Interviewer: A phenylalanine on a loop of our target, a YggL family protein from Betaproteobacteria, meets both chains of an antibody Fv.

The target sequence is: MPLPANKQRSRRQRKKMHIGEFQELGFEYEVTPAAELAPQEQEVLMEKFLEEIILPRGLMLGGWLNDGFVSAFPRGSATEEDRQAVEAWLKAHVNGAQVKLSALKDAWYVED

The starting Fv is: VH: QVQLQESGPGLVKPSETLSLTCTVSGFTSKLVFYHWVRQAPGKGLEWLGVINLEGQTAYNTPFTSRLTISVDTSKNQFSLKLSSVTAADTAVYYCARYGLRAADHWGQGTLVTVSS VL: EIVLTQSPDFQSVTPKEKVTITCRASQSVFNSLHWYQQKPDQSPKLLIKHASTLASGIPSRFSGSGSGTDFTLTINSLEAEDAATYYCQQSLRFPVTFGQGTKLEIK

Predicted structure:
């Protein structure tokens, strides 16, 4: 993560802003199912995804089954272990799916 | 059916604390998140923050020093406190229920005017 | 934060005509883009969730399309009751953000 442009921020400010040493990391996922899922099937899988892997690991999900962003909630970083666990879960539960995950990246601020 | 209703004082003096409560009249699950959103007169929607039933919160960056969101699950209520208010905080305040499938339940909104 | 830019800001439209409103995200939000309708002195109402899924109770003349950064809300045959302000909103990442709004008025 890039350091803030203004180096004058206090430690308290950096912590509140989730920058510098207080950066929080997450990751994106993309899932391409082998066959199109009905909307109701997608909802069932989403609830299972949240209940079995996301919430128990102290994570939060933005997006939907096909594409989303995983971060820690309310604070902290998703880990490489979290990334691997999510990948394994998606491969096991979305039949025949291609699954792509990003590297860990900033959860609060966009990157160039 | 789930219903949300905001309540609290409609007039707050500058530098004081704005305090609102959202009462939820339906069953909730831990897959559901509760948001506060505000709208200044004639302006767009501004997200303030979110809380879950375990009391965990996230706040929009400009508000992190002034905003506290809390929950009382025994009363099915969520609260907002915004300290050190100015005229810029005059707005209609909405609570909304948001699950991963989208926010499809909104309160009716309550106008809070910050004036001497 | 993810910035959502709507176009146009305002449009005066004739009943029965097709209306198109766009929302552009500063980075991909995948399909985590939702559309709301807000009539004067009312709360926002969910129209479209996840880019293209019609919310419960919403007339079929409303539709949504797009993914990634470019999204469109379409009203295929405008009714007088559709005069309102429309907002897009992303739910992929914190902070949650809204577009600036598009006001539709009836000619």
């Amino acid at each position: 993560m890039p350091l803030p442009a203004n180096k004058q921020r206090s430690r308290r400010q950096r912590k509140k802003m989730h920058i510098g040493e207080f950066q929080e990391l997450g990751f994106e996922y993309e899932v391409t199912p082998a066959a199109e899922l009905a909307p109701q099937e997608q909802e069932v899988l989403m609830e299972k995804f949240l209940e079995e892997i996301i919430l128990p690991r102290g994570l939060m999900l933005g997006g939907w089954l096909n594409d989303g962003f995983v971060s820690a909630f309310p604070r902290g970083s998703a880990t490489e272990e979290d990334r691997q666990a999510v990948e394994a879960w998606l491969k096991a539960h979305v039949n025949g799916a291609q699954v792509k995950l990003s590297a860990l990246k900033d959860a609060w601020y966009v990157e160039d | 059916q789930v219903q949300l209703q905001e309540s609290g004082p409609g007039l707050v003096k500058p530098s004081e604390t704005l305090s609102l409560t959202c009462t939820v009249s339906g069953f909730t699950s831990k897959l559901v998140f509760y948001h506060w959103v505000r709208q200044a007169p004639g302006k767009g929607l501004e997200w303030l923050g979110v809380i879950n039933l375990e009391g965990q919160t996230a706040y929009n960056t400009p508000f992190t020093s002034r905003l506290t969101i809390s929950v009382d699950t025994s009363k099915n209520q969520f609260s907002l406190k915004l300290s050190s208010v100015t005229a810029a905080d005059t707005a209609v305040y909405y609570c909304a229920r948001y699950g991963l499938r989208a926010a499809d339940h909104w309160g009716q909104g309550t106008l809070v005017t910050v004036s001497s | 934060e993810i910035v959502l830019t709507q176009s146009p800001d305002f449009q005066s439209v004739t009943p029965k005509e097709k209306v198109t409103i766009t929302c552009r995200a500063s980075q991909s939000v995948f399909n985590s883009l939702h559309w709301y309708q807000q009539k004067p002195d009312q709360s926002p109402k969910l129209l479209i969730k996840h880019a293209s899924t019609l919310a419960s109770g919403i007339p079929s003349r409303f539709s949504g399309s797009g993914s990634g950064t470019d999204f469109t809300l379409t009203i295929n045959s405008l009714e007088a009751e559709d005069a309102a302000t429309y907002y897009c909103q992303q739910s992929l990442r914190f902070p949650v953000t809204f577009g600036q709004g598009t006001k539709l008025e009836i000619k």

How should we read its mutants?

Designer: Every structure and binding outcome here is computed rather than measured. Each mutant is compared with the reference, the best design so far. Numbering is sequential along each chain, and antibody residues are marked heavy or light.

Interviewer: Heavy Ala58, in CDR-H2, rests against that phenylalanine, target Phe73. Should heavy Ala58Val go into the affinity-maturation round?

Designer: Yes; it is predicted to boost binding and becomes the reference. Valine keeps target Phe73 and reaches Pro74 and Trp108, while heavy Asn52 also meets Phe73. The extra methyl groups probably fill space between these nonpolar rings.

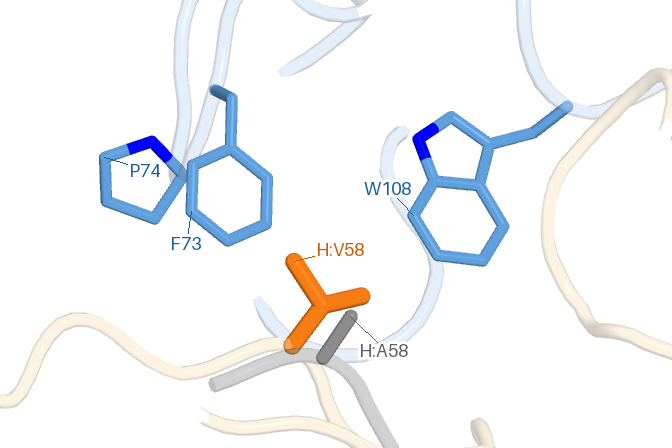
Heavy Ala58Val beside target Phe73, Pro74 and Trp108, with the old side chain gray, the new one orange and target residues blue. Each close-up shows one of several predicted models, with close polar atoms joined by dashes; only those that persist from model to model count as bonds in the text.

Interviewer: Light Pro95, in CDR-L3, lies against target Trp108. Would light Pro95Thr make a stronger or weaker binder?

Designer: Weaker, by prediction. Threonine makes no lasting contact, and despite gains elsewhere, light Leu92 loses target Gly68 and light Arg93 loses its hydrogen bond to the target Asp106 backbone. Proline may hold CDR-L3 in shape.

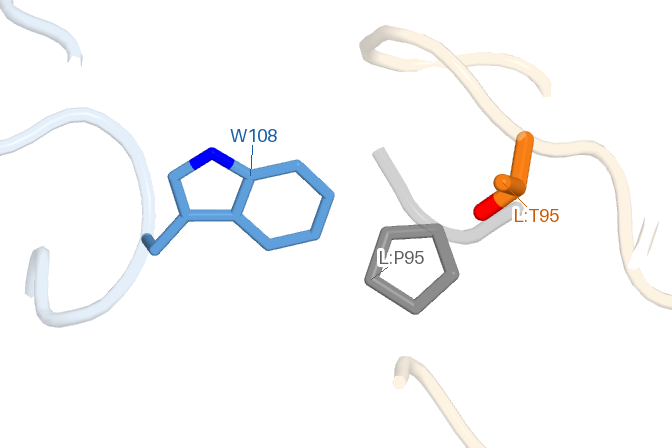
Light Pro95Thr beside target Trp108.

Interviewer: Heavy Gly99, in CDR-H3, has no consistent contact with the target. Is binding worse or better with heavy Gly99Lys?

Designer: Better in the model, so it carries forward. Lysine only brushes Glu47 on the target helix, and heavy Arg101 gains contact with target Leu61. A positive charge plausibly suits that acidic helix.

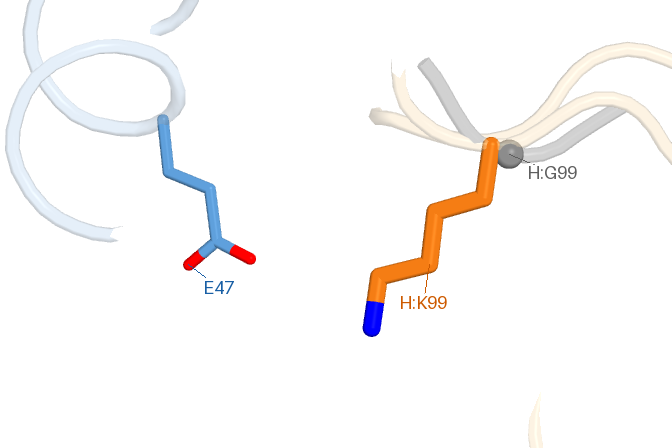
Heavy Gly99Lys beside target Glu47.

Interviewer: Heavy Gln56, in CDR-H2, leans on target Phe73 and Pro74. Would heavy Gln56Asp be expected to raise or lower binding?

Designer: Neither; predicted binding is about the same, and glutamine stays. Aspartate touches the same pair, suggesting that this contact does not need the amide.

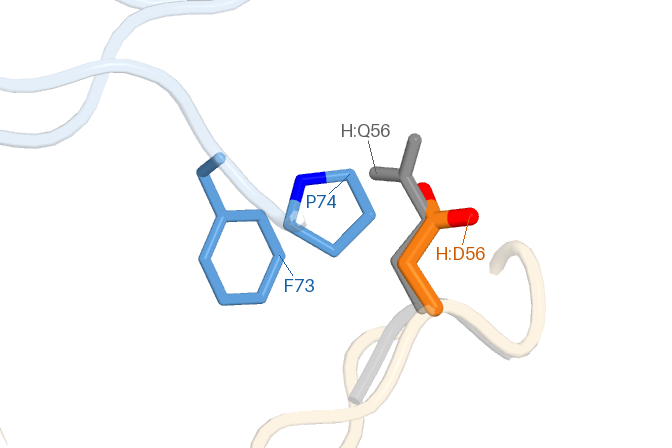
Heavy Gln56Asp beside target Phe73 and Pro74.

Interviewer: Heavy Phe33 in CDR-H1 and light Phe94 in CDR-L3 both contact target Met60 and Phe73, and light Phe94 also reaches Trp108. Is heavy Phe33Lys/light Phe94Ala an improvement or a regression?

Designer: A large predicted regression, with no reliable placement on the target. Replacing aromatic rings with a charge and a methyl group probably leaves that hydrophobic patch poorly covered, though neither substitution can be blamed alone.

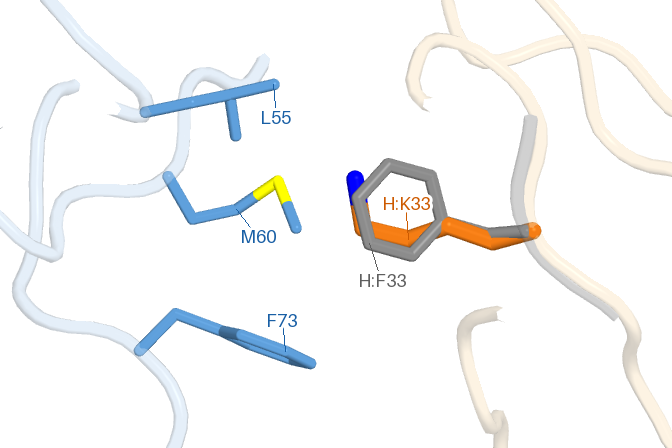
Heavy Phe33Lys, overlaid on the reference pose, beside target Leu55, Met60 and Phe73.

Interviewer: Heavy Leu31, in CDR-H1, sits against Glu47, Leu50 and Glu51 of the target helix, while heavy Phe33 covers target Met60 and Phe73. Is heavy Leu31Tyr/Phe33Trp expected to increase affinity?

Designer: No; a large decrease is expected. The modelled complex is too uncertain to read contacts from. Both side chains grow, so crowding is plausible at either position.

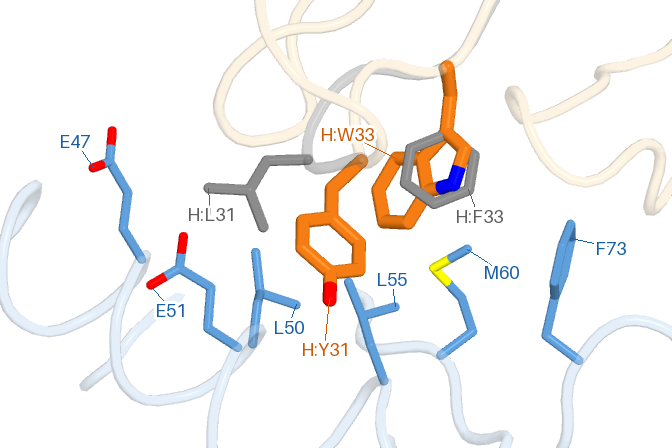
Heavy Leu31Tyr/Phe33Trp, overlaid on the reference pose, beside target Glu47, Leu50, Glu51, Met60 and Phe73.

Interviewer: Heavy Thr57 in CDR-H2 grazes target Pro74 and Arg75, and light Ser91 in CDR-L3 grazes target Gly62 and Gly63. Should heavy Thr57Ala/light Ser91Thr go forward?

Designer: Yes; it improves predicted binding and becomes the reference. The alanine now skims only target Pro74, and the threonine skims the same glycines. These faint contacts do not explain the gain, and neither substitution can take sole credit.

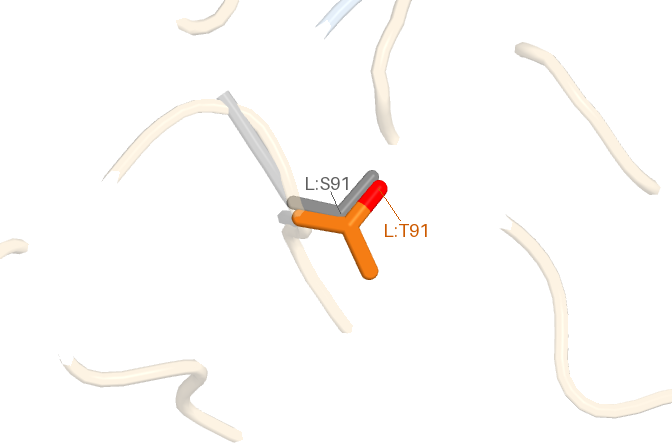
Light Ser91Thr, with no target residue near enough to be drawn.

Interviewer: Light Arg93, in CDR-L3, contacts target Phe69 and hydrogen-bonds to the Asp106 backbone, while heavy Leu31 rests on the helix. Would heavy Leu31His/light Arg93Ile be stronger or weaker?

Designer: Much weaker, the prediction says, with no dependable binding arrangement. Isoleucine's side chain cannot donate a hydrogen bond, and histidine is more polar than leucine. Either or both could matter.

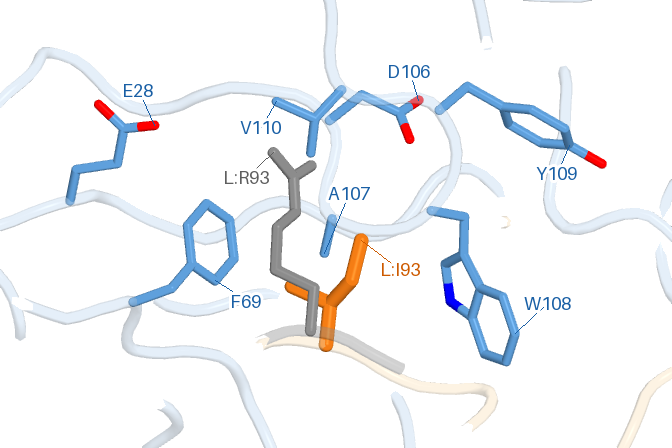
Light Arg93Ile among target residues including Phe69, Asp106 and Trp108.

Interviewer: Heavy Val58 touches target Phe73, Pro74 and Trp108. Is binding worse or better with heavy Val58Met?

Designer: Worse, as modelled. Methionine keeps those partners, while light Arg93 ends up near the like charge of target Lys105. Since valine also beats alanine, a compact, branched side chain seems to fit this space.

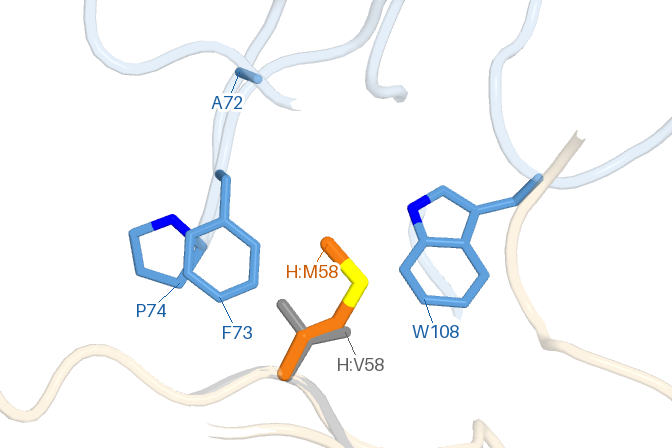
Heavy Val58Met beside target Ala72, Phe73, Pro74 and Trp108.

Interviewer: Heavy Phe33 spans target Met60 and Phe73. Would heavy Phe33Leu alone raise or lower binding?

Designer: Lower it sharply, according to the prediction. Leucine keeps target Met60 but loses Phe73. Being hydrophobic is apparently insufficient here, and the reach and flat shape of the phenyl ring probably count.

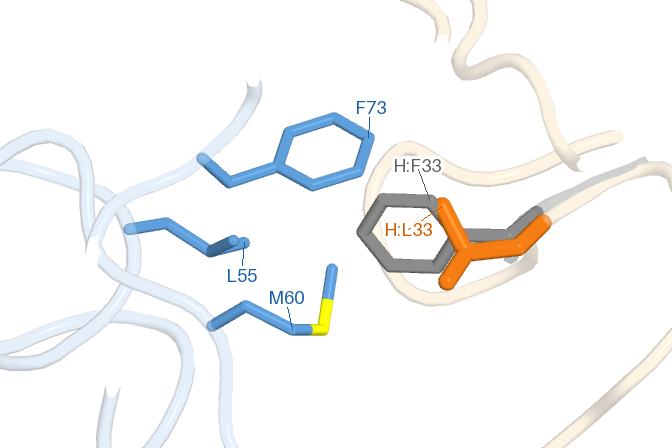
Heavy Phe33Leu beside target Leu55, Met60 and Phe73.

Interviewer: Light Gln27 in CDR-L1 meets target Val110, and light Leu92 in CDR-L3 meets target Gly68 and Phe69. Is light Gln27Leu/Leu92Thr an improvement or a regression?

Designer: Neither; it is predicted to perform on par and is not kept. The new leucine only brushes target Met1, Ala107, Trp108 and Val110, while the threonine sits on Gly62. Other contacts form with target Leu55 and Trp64, and some with Met60, Phe73 and Trp108 disappear, so gains and losses may cancel.

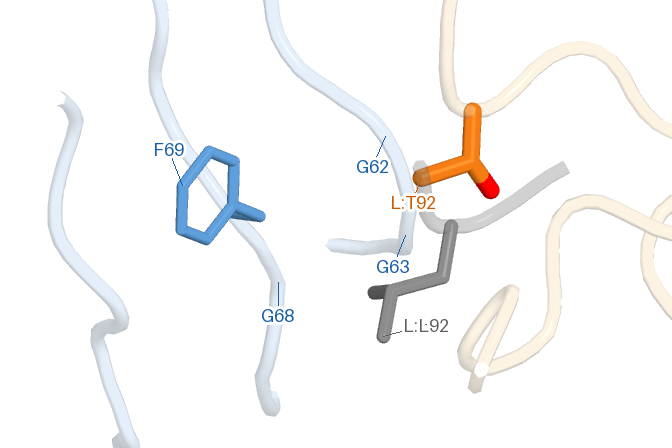
Light Leu92Thr beside target Gly62, Gly63, Gly68 and Phe69.

Interviewer: Heavy Leu31 still lies against target Glu47, Leu50 and Glu51. Is heavy Leu31Gly expected to increase affinity?

Designer: No; a steep drop is expected. Glycine merely grazes target Leu55, and heavy Gln56 loses target Phe73. Leucine probably supplies nonpolar contact along the helix, including the glutamates' carbon stems, and glycine may also loosen the loop.

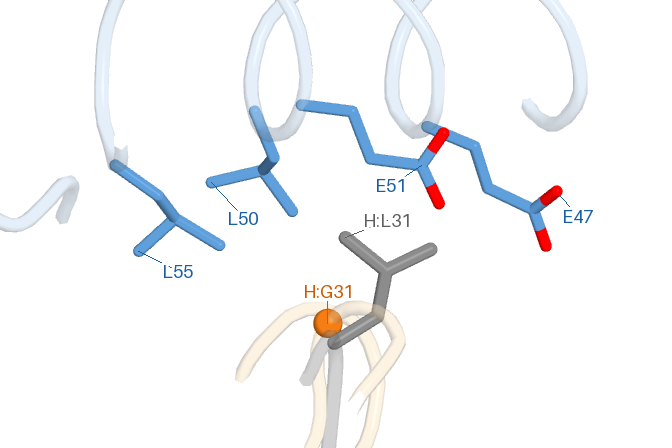
Heavy Leu31Gly beside target Glu47, Leu50, Glu51 and Leu55.

Interviewer: Heavy Arg101, in CDR-H3, rests on target Leu61 and hydrogen-bonds to its backbone. Should heavy Arg101Gln go into the maturation round?

Designer: Yes; the predicted gain is large, and this becomes the reference. Glutamine settles against target Gly62 and Gly63 and hydrogen-bonds to the Gly63 backbone. Glycines leave the main chain accessible, and a shorter, neutral amide probably fits there more easily than a bulky charged group.

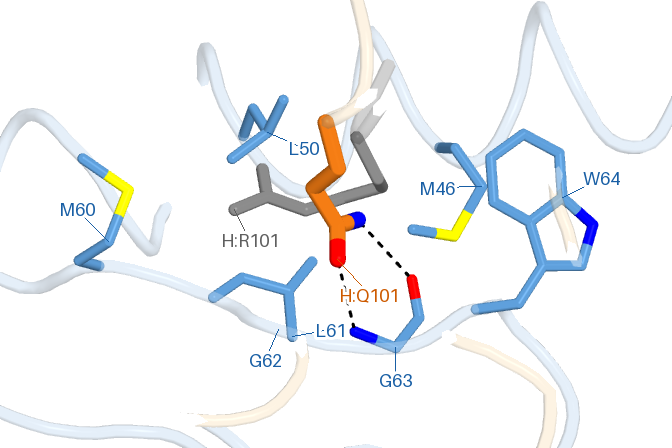
Heavy Arg101Gln among target residues including Leu61, Gly62, Gly63 and Trp64.

Interviewer: Light Phe94 nestles among target Met60, Phe73 and Trp108. Would light Phe94Gly give a stronger or weaker binder?

Designer: Weaker, in the model. Glycine scarcely reaches target Ala107 and Trp108, and heavy Val58 loses Trp108. The ring likely fills a hydrophobic junction where both antibody chains meet the target.

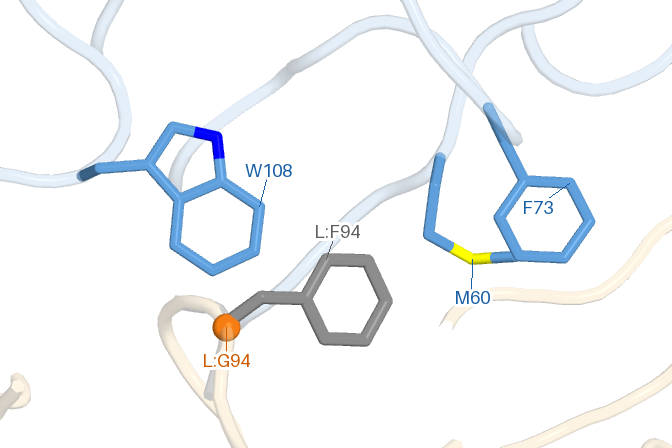
Light Phe94Gly beside target Met60, Phe73 and Trp108.

Interviewer: In the current reference, heavy Gln56 still contacts target Phe73 and Pro74. Is binding worse or better with heavy Gln56Asp in this background?

Designer: Neither; computed binding is essentially unchanged, so the reference stands. Aspartate again keeps both partners, which suggests that the position tolerates a shorter, charged side chain.

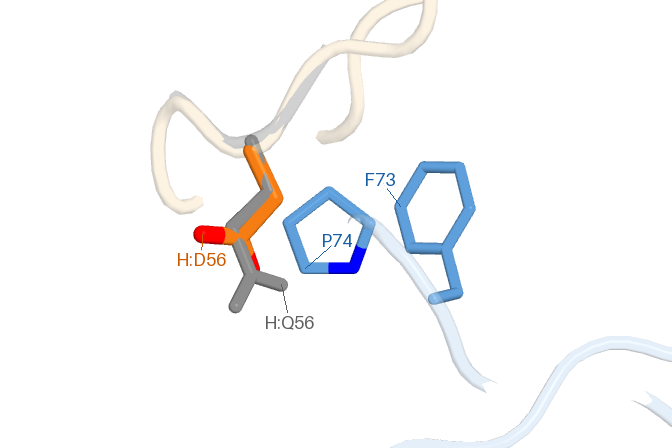
Heavy Gln56Asp next to target Phe73 and Pro74.

Interviewer: Light Arg93 lies along target Phe69 and bonds to the Asp106 backbone. Would light Arg93Ser raise or lower binding?

Designer: Lower it, by prediction. Serine makes no stable contact, heavy Val50 and Gln56 lose target Phe73, and heavy Val58 loses target Trp108. Arginine's long reach may help seat the whole Fv.

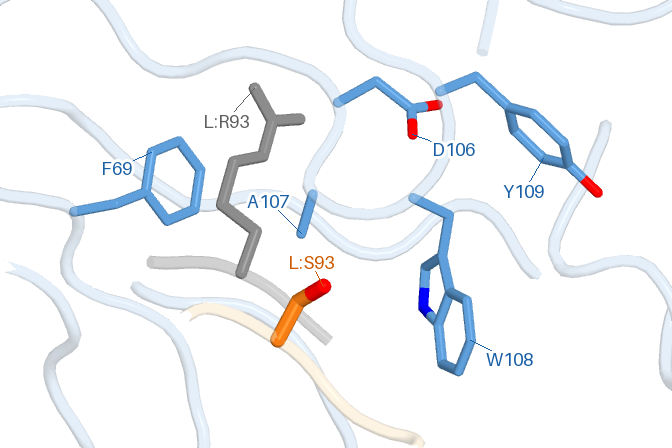
Light Arg93Ser beside target Phe69, Asp106, Ala107, Trp108 and Tyr109.

Interviewer: Which design comes out best overall?

Designer: The one carrying heavy Thr57Ala/Ala58Val/Gly99Lys/Arg101Gln and light Ser91Thr. It is predicted to bind far better than the starting Fv, and its interface is modelled with confidence.

Its sequence is: VH: QVQLQESGPGLVKPSETLSLTCTVSGFTSKLVFYHWVRQAPGKGLEWLGVINLEGQAVYNTPFTSRLTISVDTSKNQFSLKLSSVTAADTAVYYCARYKLQAADHWGQGTLVTVSS VL: EIVLTQSPDFQSVTPKEKVTITCRASQSVFNSLHWYQQKPDQSPKLLIKHASTLASGIPSRFSGSGSGTDFTLTINSLEAEDAATYYCQQTLRFPVTFGQGTKLEIK

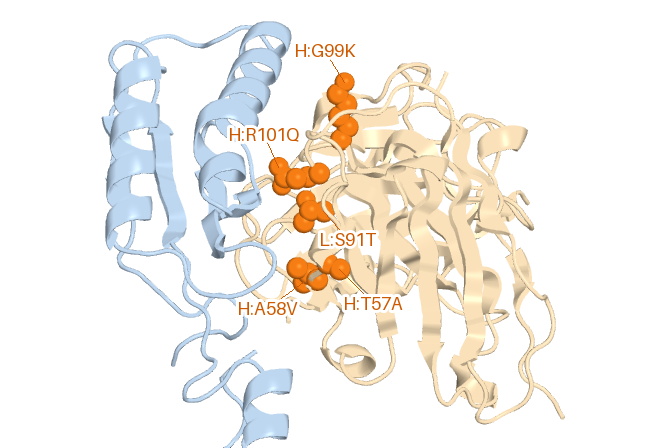
The whole final complex, with the target pale blue, the binder pale orange and side chains that differ from the start as orange spheres.

Interviewer: What does this target want from a binder?

Designer: The predictions favor well-fitted hydrophobic cover over target Met60, Phe73 and Trp108, from phenylalanines at heavy 33 and light 94, a compact valine at heavy 58 and proline at light 95. Along the acidic helix, they favor leucine at heavy 31 and lysine at heavy 99. Accessible target backbone suits hydrogen-bonding side chains of matching reach: heavy Gln101 for Gly63 and light Arg93 for Asp106. Heavy 56 accepts glutamine or aspartate.

They argue against trimming heavy Leu31, heavy Phe33, light Arg93 or light Phe94, replacing light Pro95 with threonine, or lengthening heavy Val58 to methionine. Even among hydrophobic side chains, shape appears to matter.